Interviewer: The target is a SiaC family regulatory phosphoprotein domain-containing protein from Bacteroidota: MKTQIPAQAKTPLVEKDLELNIIKIVGVLIPENPMLFFEELYSFTEEFLQKTKKLNLHVDLEYFNTSSARYLYDYLKKVIPISDLQLTWFYDSDDEDILESGKEFEELCKIKFEFVEK

The starting design is a 92-residue minibinder: NNEERSEELEEVYEELQEAHEANMRYIAENSVTADEVIDMYLNIVFQIIDVRRSLRRIGDRRLLRRVSRFLRRVVRELREKIREAEAAEAAQ

The predicted pose of the binder on its target:
């Protein structure tokens, strides 16, 4: 059973906790080709959802590039209808850009996010 | 210097405004799918977000305010387009 997608220089760590129904995405998301990472992330998430429909998704990104932002939106669009999703968007108190981006994603996804200051 | 960077960012912003207006004309004049409309909007939105980040970093507060207002408008429009697309799917 895969418990994580290891972090690389340009892609975040992804890990799960089936007891708490959590998937965490932690780090930076700046790959030149986001498609490969998101294909792996979706496969990882789909496998998780075969075990439980309740998903607490923790998005803890320090930075992400424009192309990755589009893939993140598409990923959320695919996951929302097939899960009982609660999304927690983490932000540093001094990073207005990450917080504001979370608010834009929240508005576009039309679900309520929880925002947690680190 | 920050004045030169601000001028460059203003040019990028104006190009994004023009691209958005061109997209809206194209959508009005052509048969465009809901997915294509959403794609066109998202492309503009995330580029504006990138401009906003750069403006905050260099401290151009006047342009930052203008860009933020435009971004809010475009995001609101996109949310409506998404809602319309979802309603059309539910009616099938």
């Amino acid at each position: 059973m895969k418990t994580q997608i290891p972090a690389q220089a340009k892609t975040p760590l992804v890990e799960k906790d089936l007891e708490l129904n959590i998937i965490k995405i932690v780090g930076v998301l700046i790959p030149e080709n986001p498609m490969l990472f998101f294909e792996e992330l979706y496969s990882f998430t789909e496998e998780f959802l075969q075990k439980t429909k309740k998903l607490n998704l923790h998005v803890d990104l320090e930075y992400f590039n424009t192309s990755s932002a589009r893939y993140l939106y598409d990923y959320l669009k695919k996951v929302i209808p097939i899960s009982d999703l609660q999304l927690t968007w983490f932000y540093d108190s001094d990073d207005e850009d990450i917080l504001e981006s979370g608010k834009e994603f929240e508005e576009l996804c039309k679900i309520k996010f929880e925002f947690v200051e680190k | 210097n920050n004045e030169e960077r601000s001028e460059e960012l203003e040019e990028v912003y104006e190009e994004l405004q023009e691209a958005h207006e061109a997209n809206m004309r194209y959508i009005a004049e052509n048969s465009v799918t809901a997915d294509e409309v959403i794609d066109m909007y998202l492309n503009i939105v995330f580029q504006i977000i990138d401009v906003r980040r750069s403006l905050r970093r260099i401290g151009d507060r006047r342009l930052l305010r203008r860009v933020s207002r435009f971004l809010r408008r475009v995001v609101r429009e996109l949310r409506e387009k998404i809602r319309e697309a979802e309603a059309a799917e539910a009616a099938q």

Where do they meet?

Designer: Binder helices 2 and 3 lie against a mostly helical site. The target offers hydrophobic side chains (Y63, F64, A69, Y73, F105, L108), an acidic stretch from D95 to E107, and the basic R70 and K110. Every structure here is a prediction, and effects on binding are computed from the modelled interfaces, not measured.

Interviewer: What does R53L/L78G/R79E do to the binder?

Designer: R53 hydrogen-bonds to target Y63 and rests against D97, L78 touches target L108, and R79 touches target E107 and K110. The design ranks far worse, with no reliable placement on the target. Losing two positive charges beside an acidic surface could contribute, as could a helix-weakening glycine.

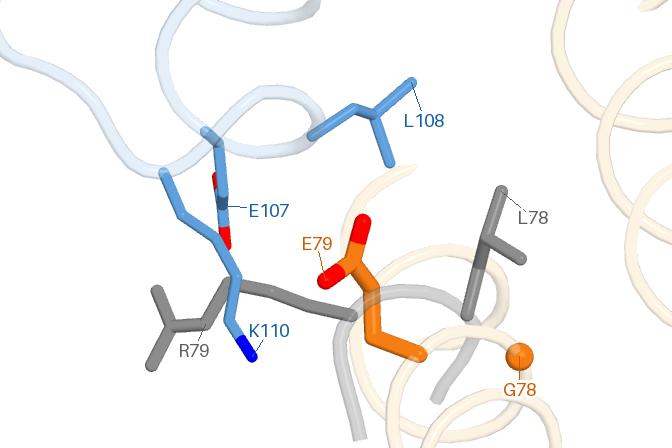
R79E and L78G are overlaid on the earlier pose near target E107, L108 and K110, with old side chains gray, new ones orange and target residues blue. The close-ups each come from a single predicted structure, whose polar contacts are dashed; some don't hold up in repeat predictions, and the text doesn't count them.

Interviewer: And F46L/R52E?

Designer: F46 sits against target A69, R70 and F105, while R52 forms salt bridges with target E100 and E104. The pair is predicted to impair binding. The binder shifts, with L46 meeting target F64, A69 and S101. E52 lands near target D97 and E100, so repulsion is a likely cost.

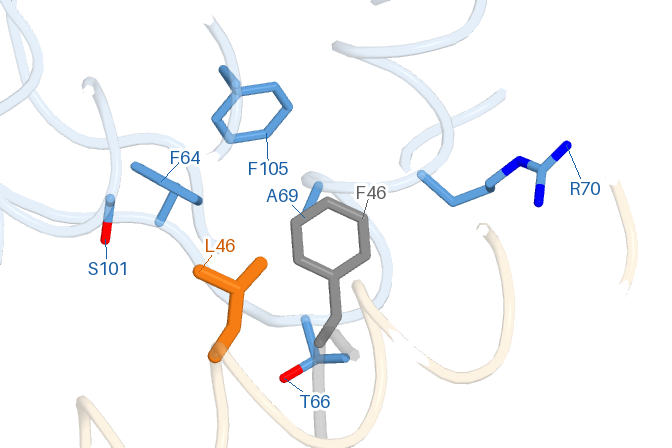
F46L is shown among target F64, A69, R70, S101 and F105.

Interviewer: How about R53Q/R79K/R83K?

Designer: R53 contacts target Y63 and D97, R79 contacts target E107 and K110, and R83 grazes that lysine. This design ranks far worse, and its docking is uncertain. Both lysine substitutions preserve charge, which makes R53Q the main suspect.

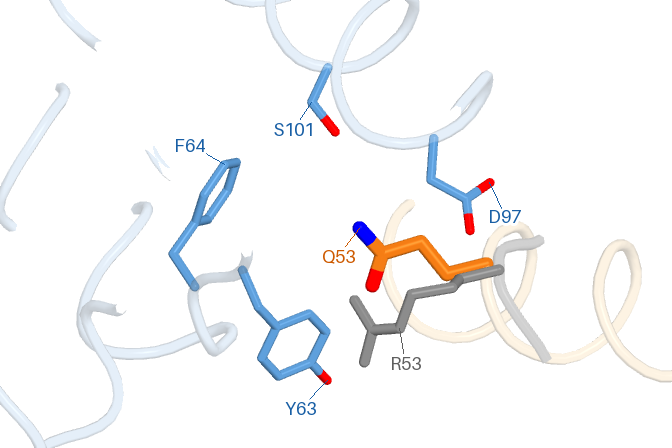
R53Q appears beside target Y63, F64, D97 and S101.

Interviewer: What happens with L78V/E86K?

Designer: L78 leans on target L108, and E86 pairs with target K110. The substitutions are predicted to destabilize the complex. In a shifted pose, the shorter V78 has no lasting contact and K86 faces target K110, probably turning attraction into repulsion.

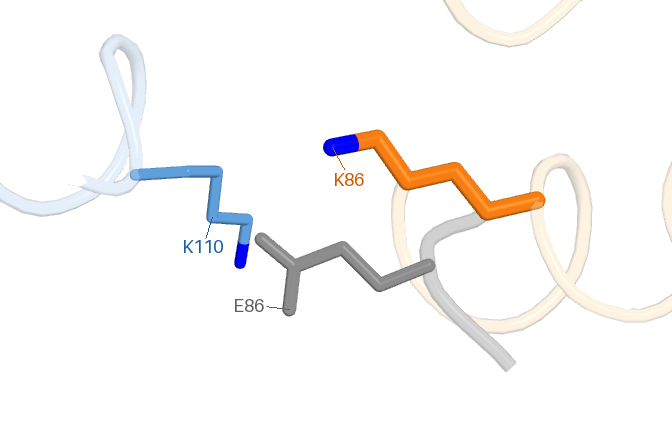
E86K is shown near target K110, with the old binder overlaid on the new pose.

Interviewer: And L42D/I49N?

Designer: L42 lies against target R70 and Y73, while I49 brushes target S101 and E104. The design ranks far worse and yields no trustworthy pose. Both substitutions put polar groups on a hydrophobic face, where shedding their water is probably costly.

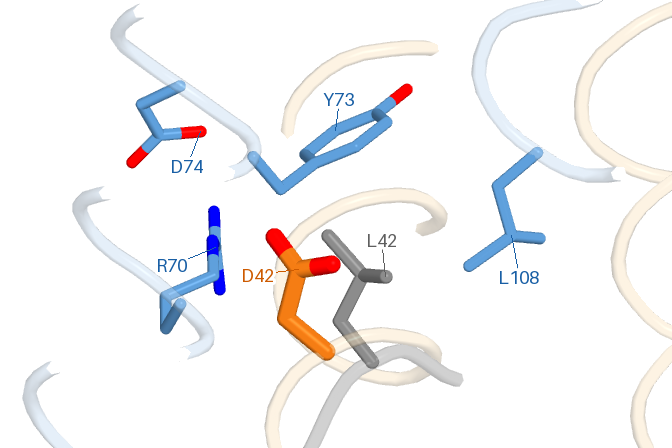
L42D is overlaid on the earlier pose near target R70, Y73, D74 and L108.

Interviewer: What about F46M/V75P?

Designer: F46 touches target A69, R70 and F105, and V75 touches target E107 and L108. This ranks better and becomes the running best. The binder shifts, setting M46 against target F64, T66, A69 and F105, and P75 against target E104. Binder I38 and Y41 gain target Y73 and E104, respectively, but they also do so in worse designs. Proline usually disrupts helices, so it may reshape helix 3 usefully here, though neither substitution can take sole credit.

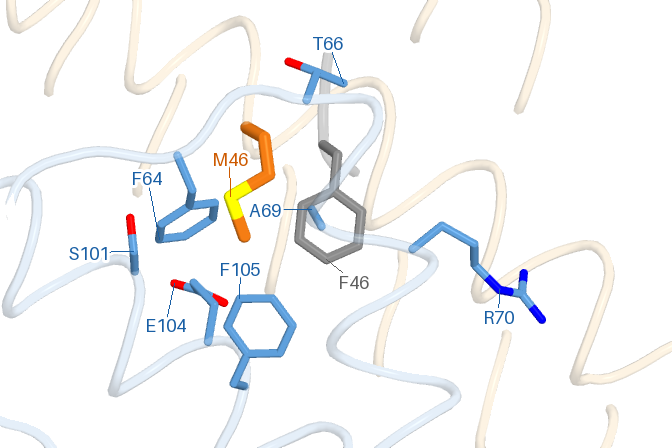
F46M is shown among target F64, T66, A69, R70 and F105.

Interviewer: How does N43D/R53L fare on that background?

Designer: N43 skims target T66, while R53 touches target Y63 and D97 and forms a salt bridge with D95. The design ranks far worse, with no dependable pose. Removing a positive charge and adding a negative one plausibly suits this acidic site poorly.

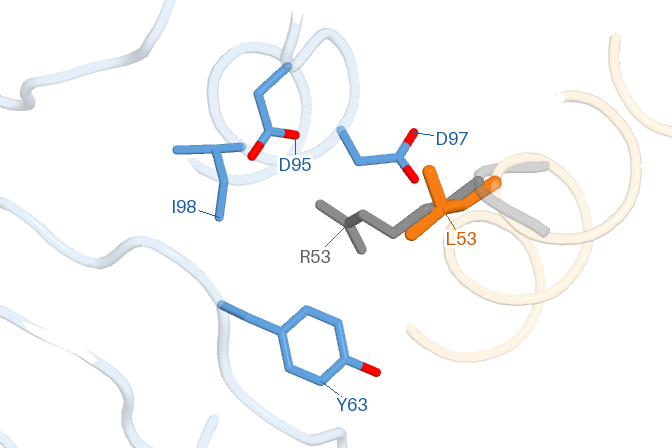
R53L appears beside target Y63, D95, D97 and I98.

Interviewer: And R5L/V32P/D39G?

Designer: R5 in helix 1 and V32 in a loop have no persistent target contact, while D39 pairs with target R70. The combination is predicted to improve binding and becomes the running best. L5 and P32 stay off the interface, G39 only grazes target R70, and binder D35 approaches the like-charged target D74. These contacts don't explain the gain.

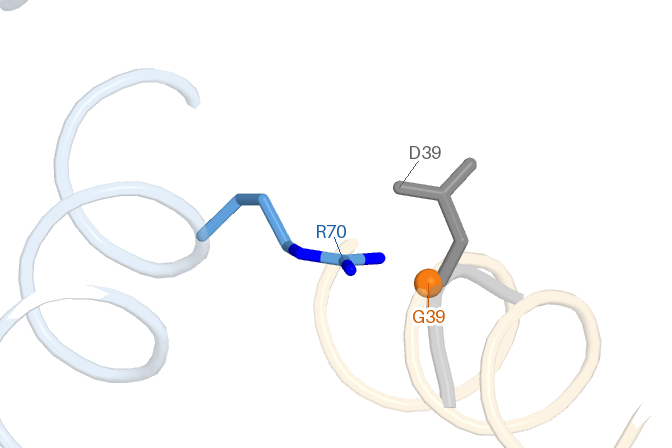
D39G is shown beside target R70.

Interviewer: What does I38F/M46Y/R53Y do?

Designer: I38 touches target Y73 and L108, M46 touches target F64, T66 and F105, and R53 touches target D97. The design ranks far worse and cannot be placed reliably. Three bulky rings may crowd the interface, and the arginine's charge is gone again.

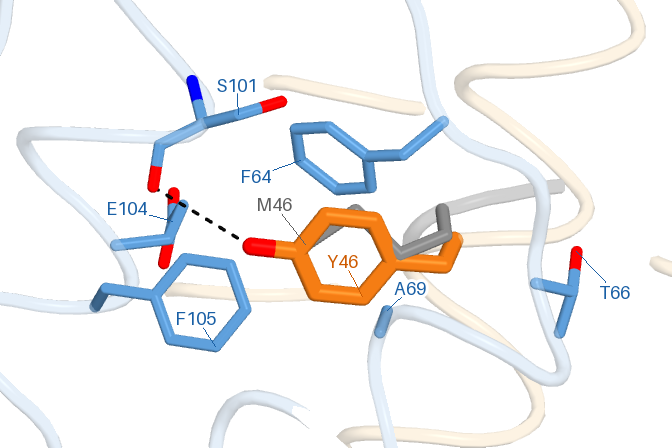
M46Y is shown among target F64, T66, A69 and F105.

Interviewer: How about D35Q/I49L/R53P?

Designer: D35 forms a salt bridge with target R70, close to D74, while I49 and R53 both rest on target D97. This ranks far worse, leaving the pose unresolved. Proline removes the arginine and may also distort helix 2, which supplies most of the interface.

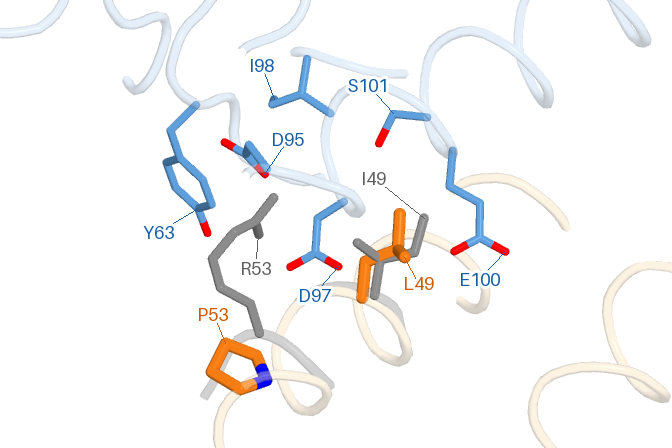
I49L and R53P appear near target Y63, D95, D97 and S101.

Interviewer: And R56Q/R79L?

Designer: R56 makes salt bridges with target E96 and D97, and R79 with target E104 and E107. The design is predicted to bind more weakly. Q56 merely brushes target D97, and L79 still touches target E107. Binder R83 picks up a bridge to that glutamate, apparently too little to replace the lost charge pairs.

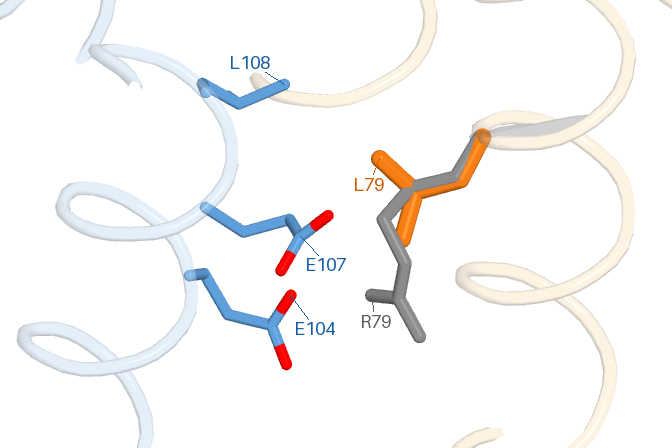
R79L is shown beside target E104, E107 and L108.

Interviewer: What happens with N43L/D50V?

Designer: N43 lightly touches target T66, and D50 hydrogen-bonds to target Y63. The pair is predicted to be harmful. L43 remains a marginal contact, while V50 hardly reaches the tyrosine. The lost hydrogen bond is the likeliest cause.

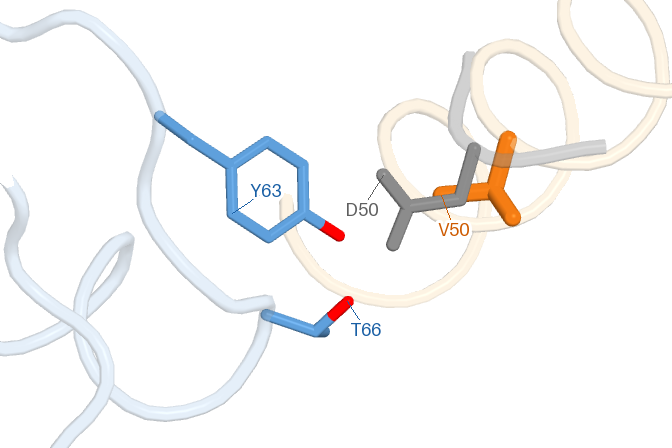
D50V appears beside target Y63 and T66.

Interviewer: And Y41N/M46F?

Designer: Y41 hydrogen-bonds to target E104 and touches L108, while M46 meets target F64, T66 and F105. This design is predicted to bind more tightly and becomes the running best. The smaller N41 keeps both the hydrogen bond and the leucine contact. The restored F46 keeps methionine's partners and adds target A69 and S101, suggesting a fuller fit, although the two effects aren't separated.

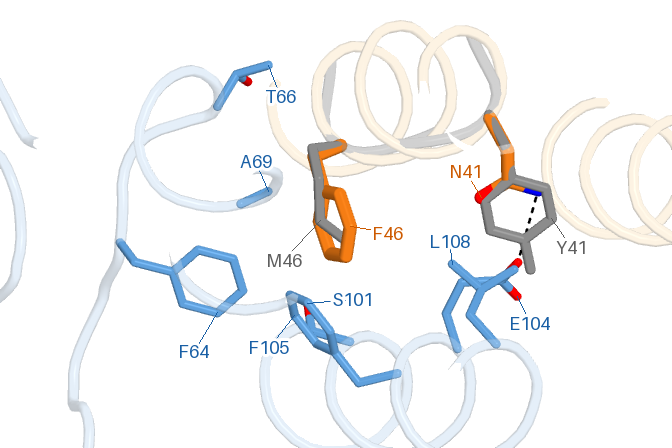
M46F and Y41N are shown among target F64, A69, S101, E104, F105 and L108.

Interviewer: What about F46Q/P75E/E86S?

Designer: F46 occupies that pocket around target F64 and F105, P75 grazes target E104, and E86 pairs with target K110. The design ranks far worse, without a credible pose. A polar group in the pocket, an acid near target E104 and a missing salt bridge could each contribute.

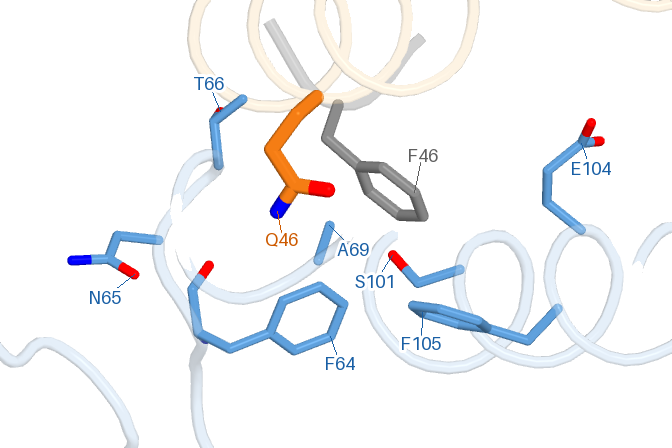
F46Q is overlaid on the earlier pose among target F64, T66, A69 and F105.

Interviewer: How does D50I/L71K fare?

Designer: D50 hydrogen-bonds to target Y63, and L71 skims target E100. It ranks far worse. I50 only brushes target Y63 and T66, K71 stays peripheral, and binder R53 loses its packing against target D97. Losing the hydrogen bond again looks costly, perhaps also because D50 helps position R53.

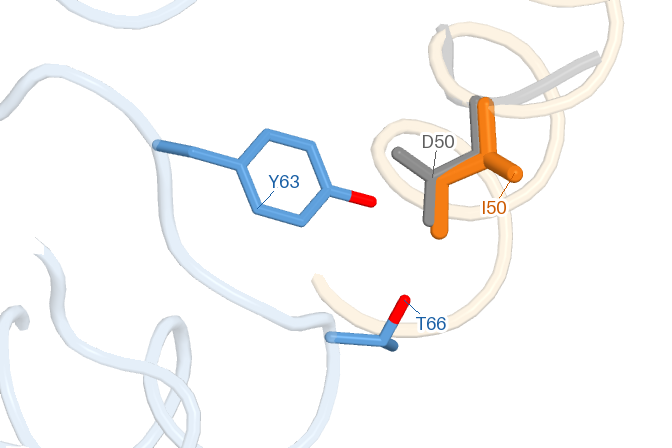
D50I is shown beside target Y63 and T66.

Interviewer: And L71F/E86D?

Designer: L71 just reaches target E100, and E86 forms a salt bridge with target K110. The substitutions are predicted to impair binding. F71 now rests on target E100 and D86 keeps the bridge, but binder R53 again loses its packing against target D97, which may outweigh the added contact.

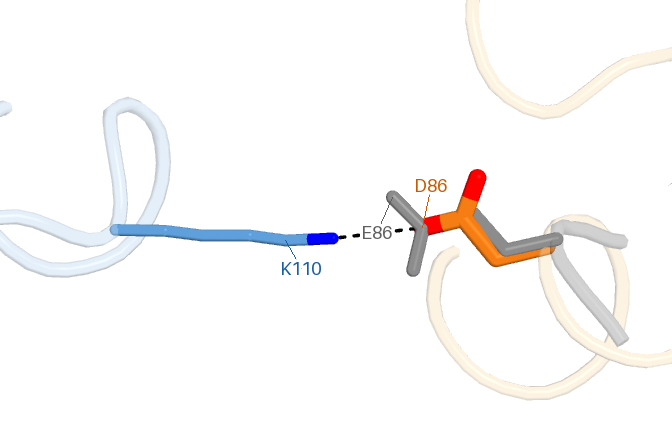
E86D appears beside target K110.

Interviewer: What does F46W/E86D do?

Designer: F46 contacts target F64, T66, A69, S101 and F105, and E86 pairs with target K110. The design ranks worse. All those contacts persist and W46 adds target E104, so contacts alone don't explain it. Tryptophan may be too bulky, or aspartate's shorter reach may strain the bridge.

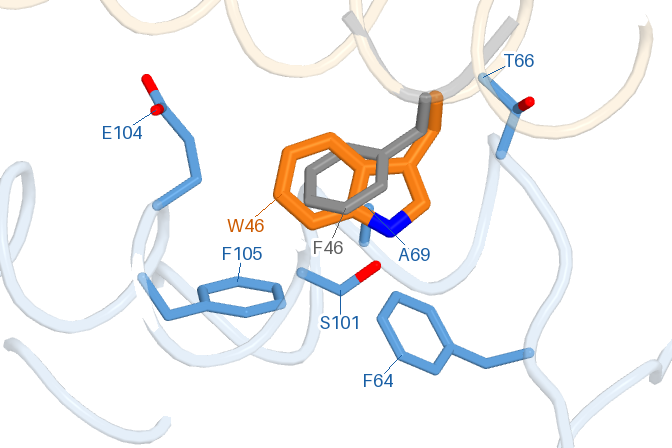
F46W is shown among target F64, T66, A69, S101, E104 and F105.

Interviewer: Which design is best overall?

Designer: The one carrying R5L/V32P/D39G/Y41N/V75P, with position 46 back to phenylalanine. It ranks far better than the start, and its interface is predicted with confidence.

Its sequence is: NNEELSEELEEVYEELQEAHEANMRYIAENSPTADEVIGMNLNIVFQIIDVRRSLRRIGDRRLLRRVSRFLRRVPRELREKIREAEAAEAAQ

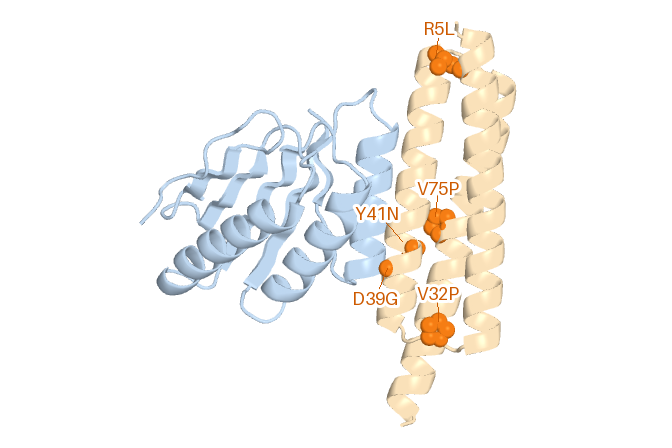
The whole final complex is shown with the target pale blue, the binder pale orange and side chains that differ from the start as orange spheres.

Interviewer: So what does this target want from a binder?

Designer: The predictions favor a hydrophobic strip on helix 2, with I38 and L42 against target Y73, and F46 in the pocket around target F64 and F105. Methionine also appears acceptable at 46. Alongside that strip they favor hydrogen bonds, from D50 to target Y63 and from N41 to target E104.

They also favor complementary charges: binder arginines at 52, 53, 56 and 79 facing the target's acidic stretch, and binder D35 and E86 facing target R70 and K110, respectively. Not every salt bridge seems necessary, since an improved design gives up the one from binder D39.

Because the substitutions come in groups, each position's role is an inference. The strongest warning concerns binder R53, as every design replacing it loses a reliable pose. The predictions also argue against like charges facing each other, polar residues at 42 or 46, rings larger than phenylalanine at 46, and hydrophobic replacements for D50.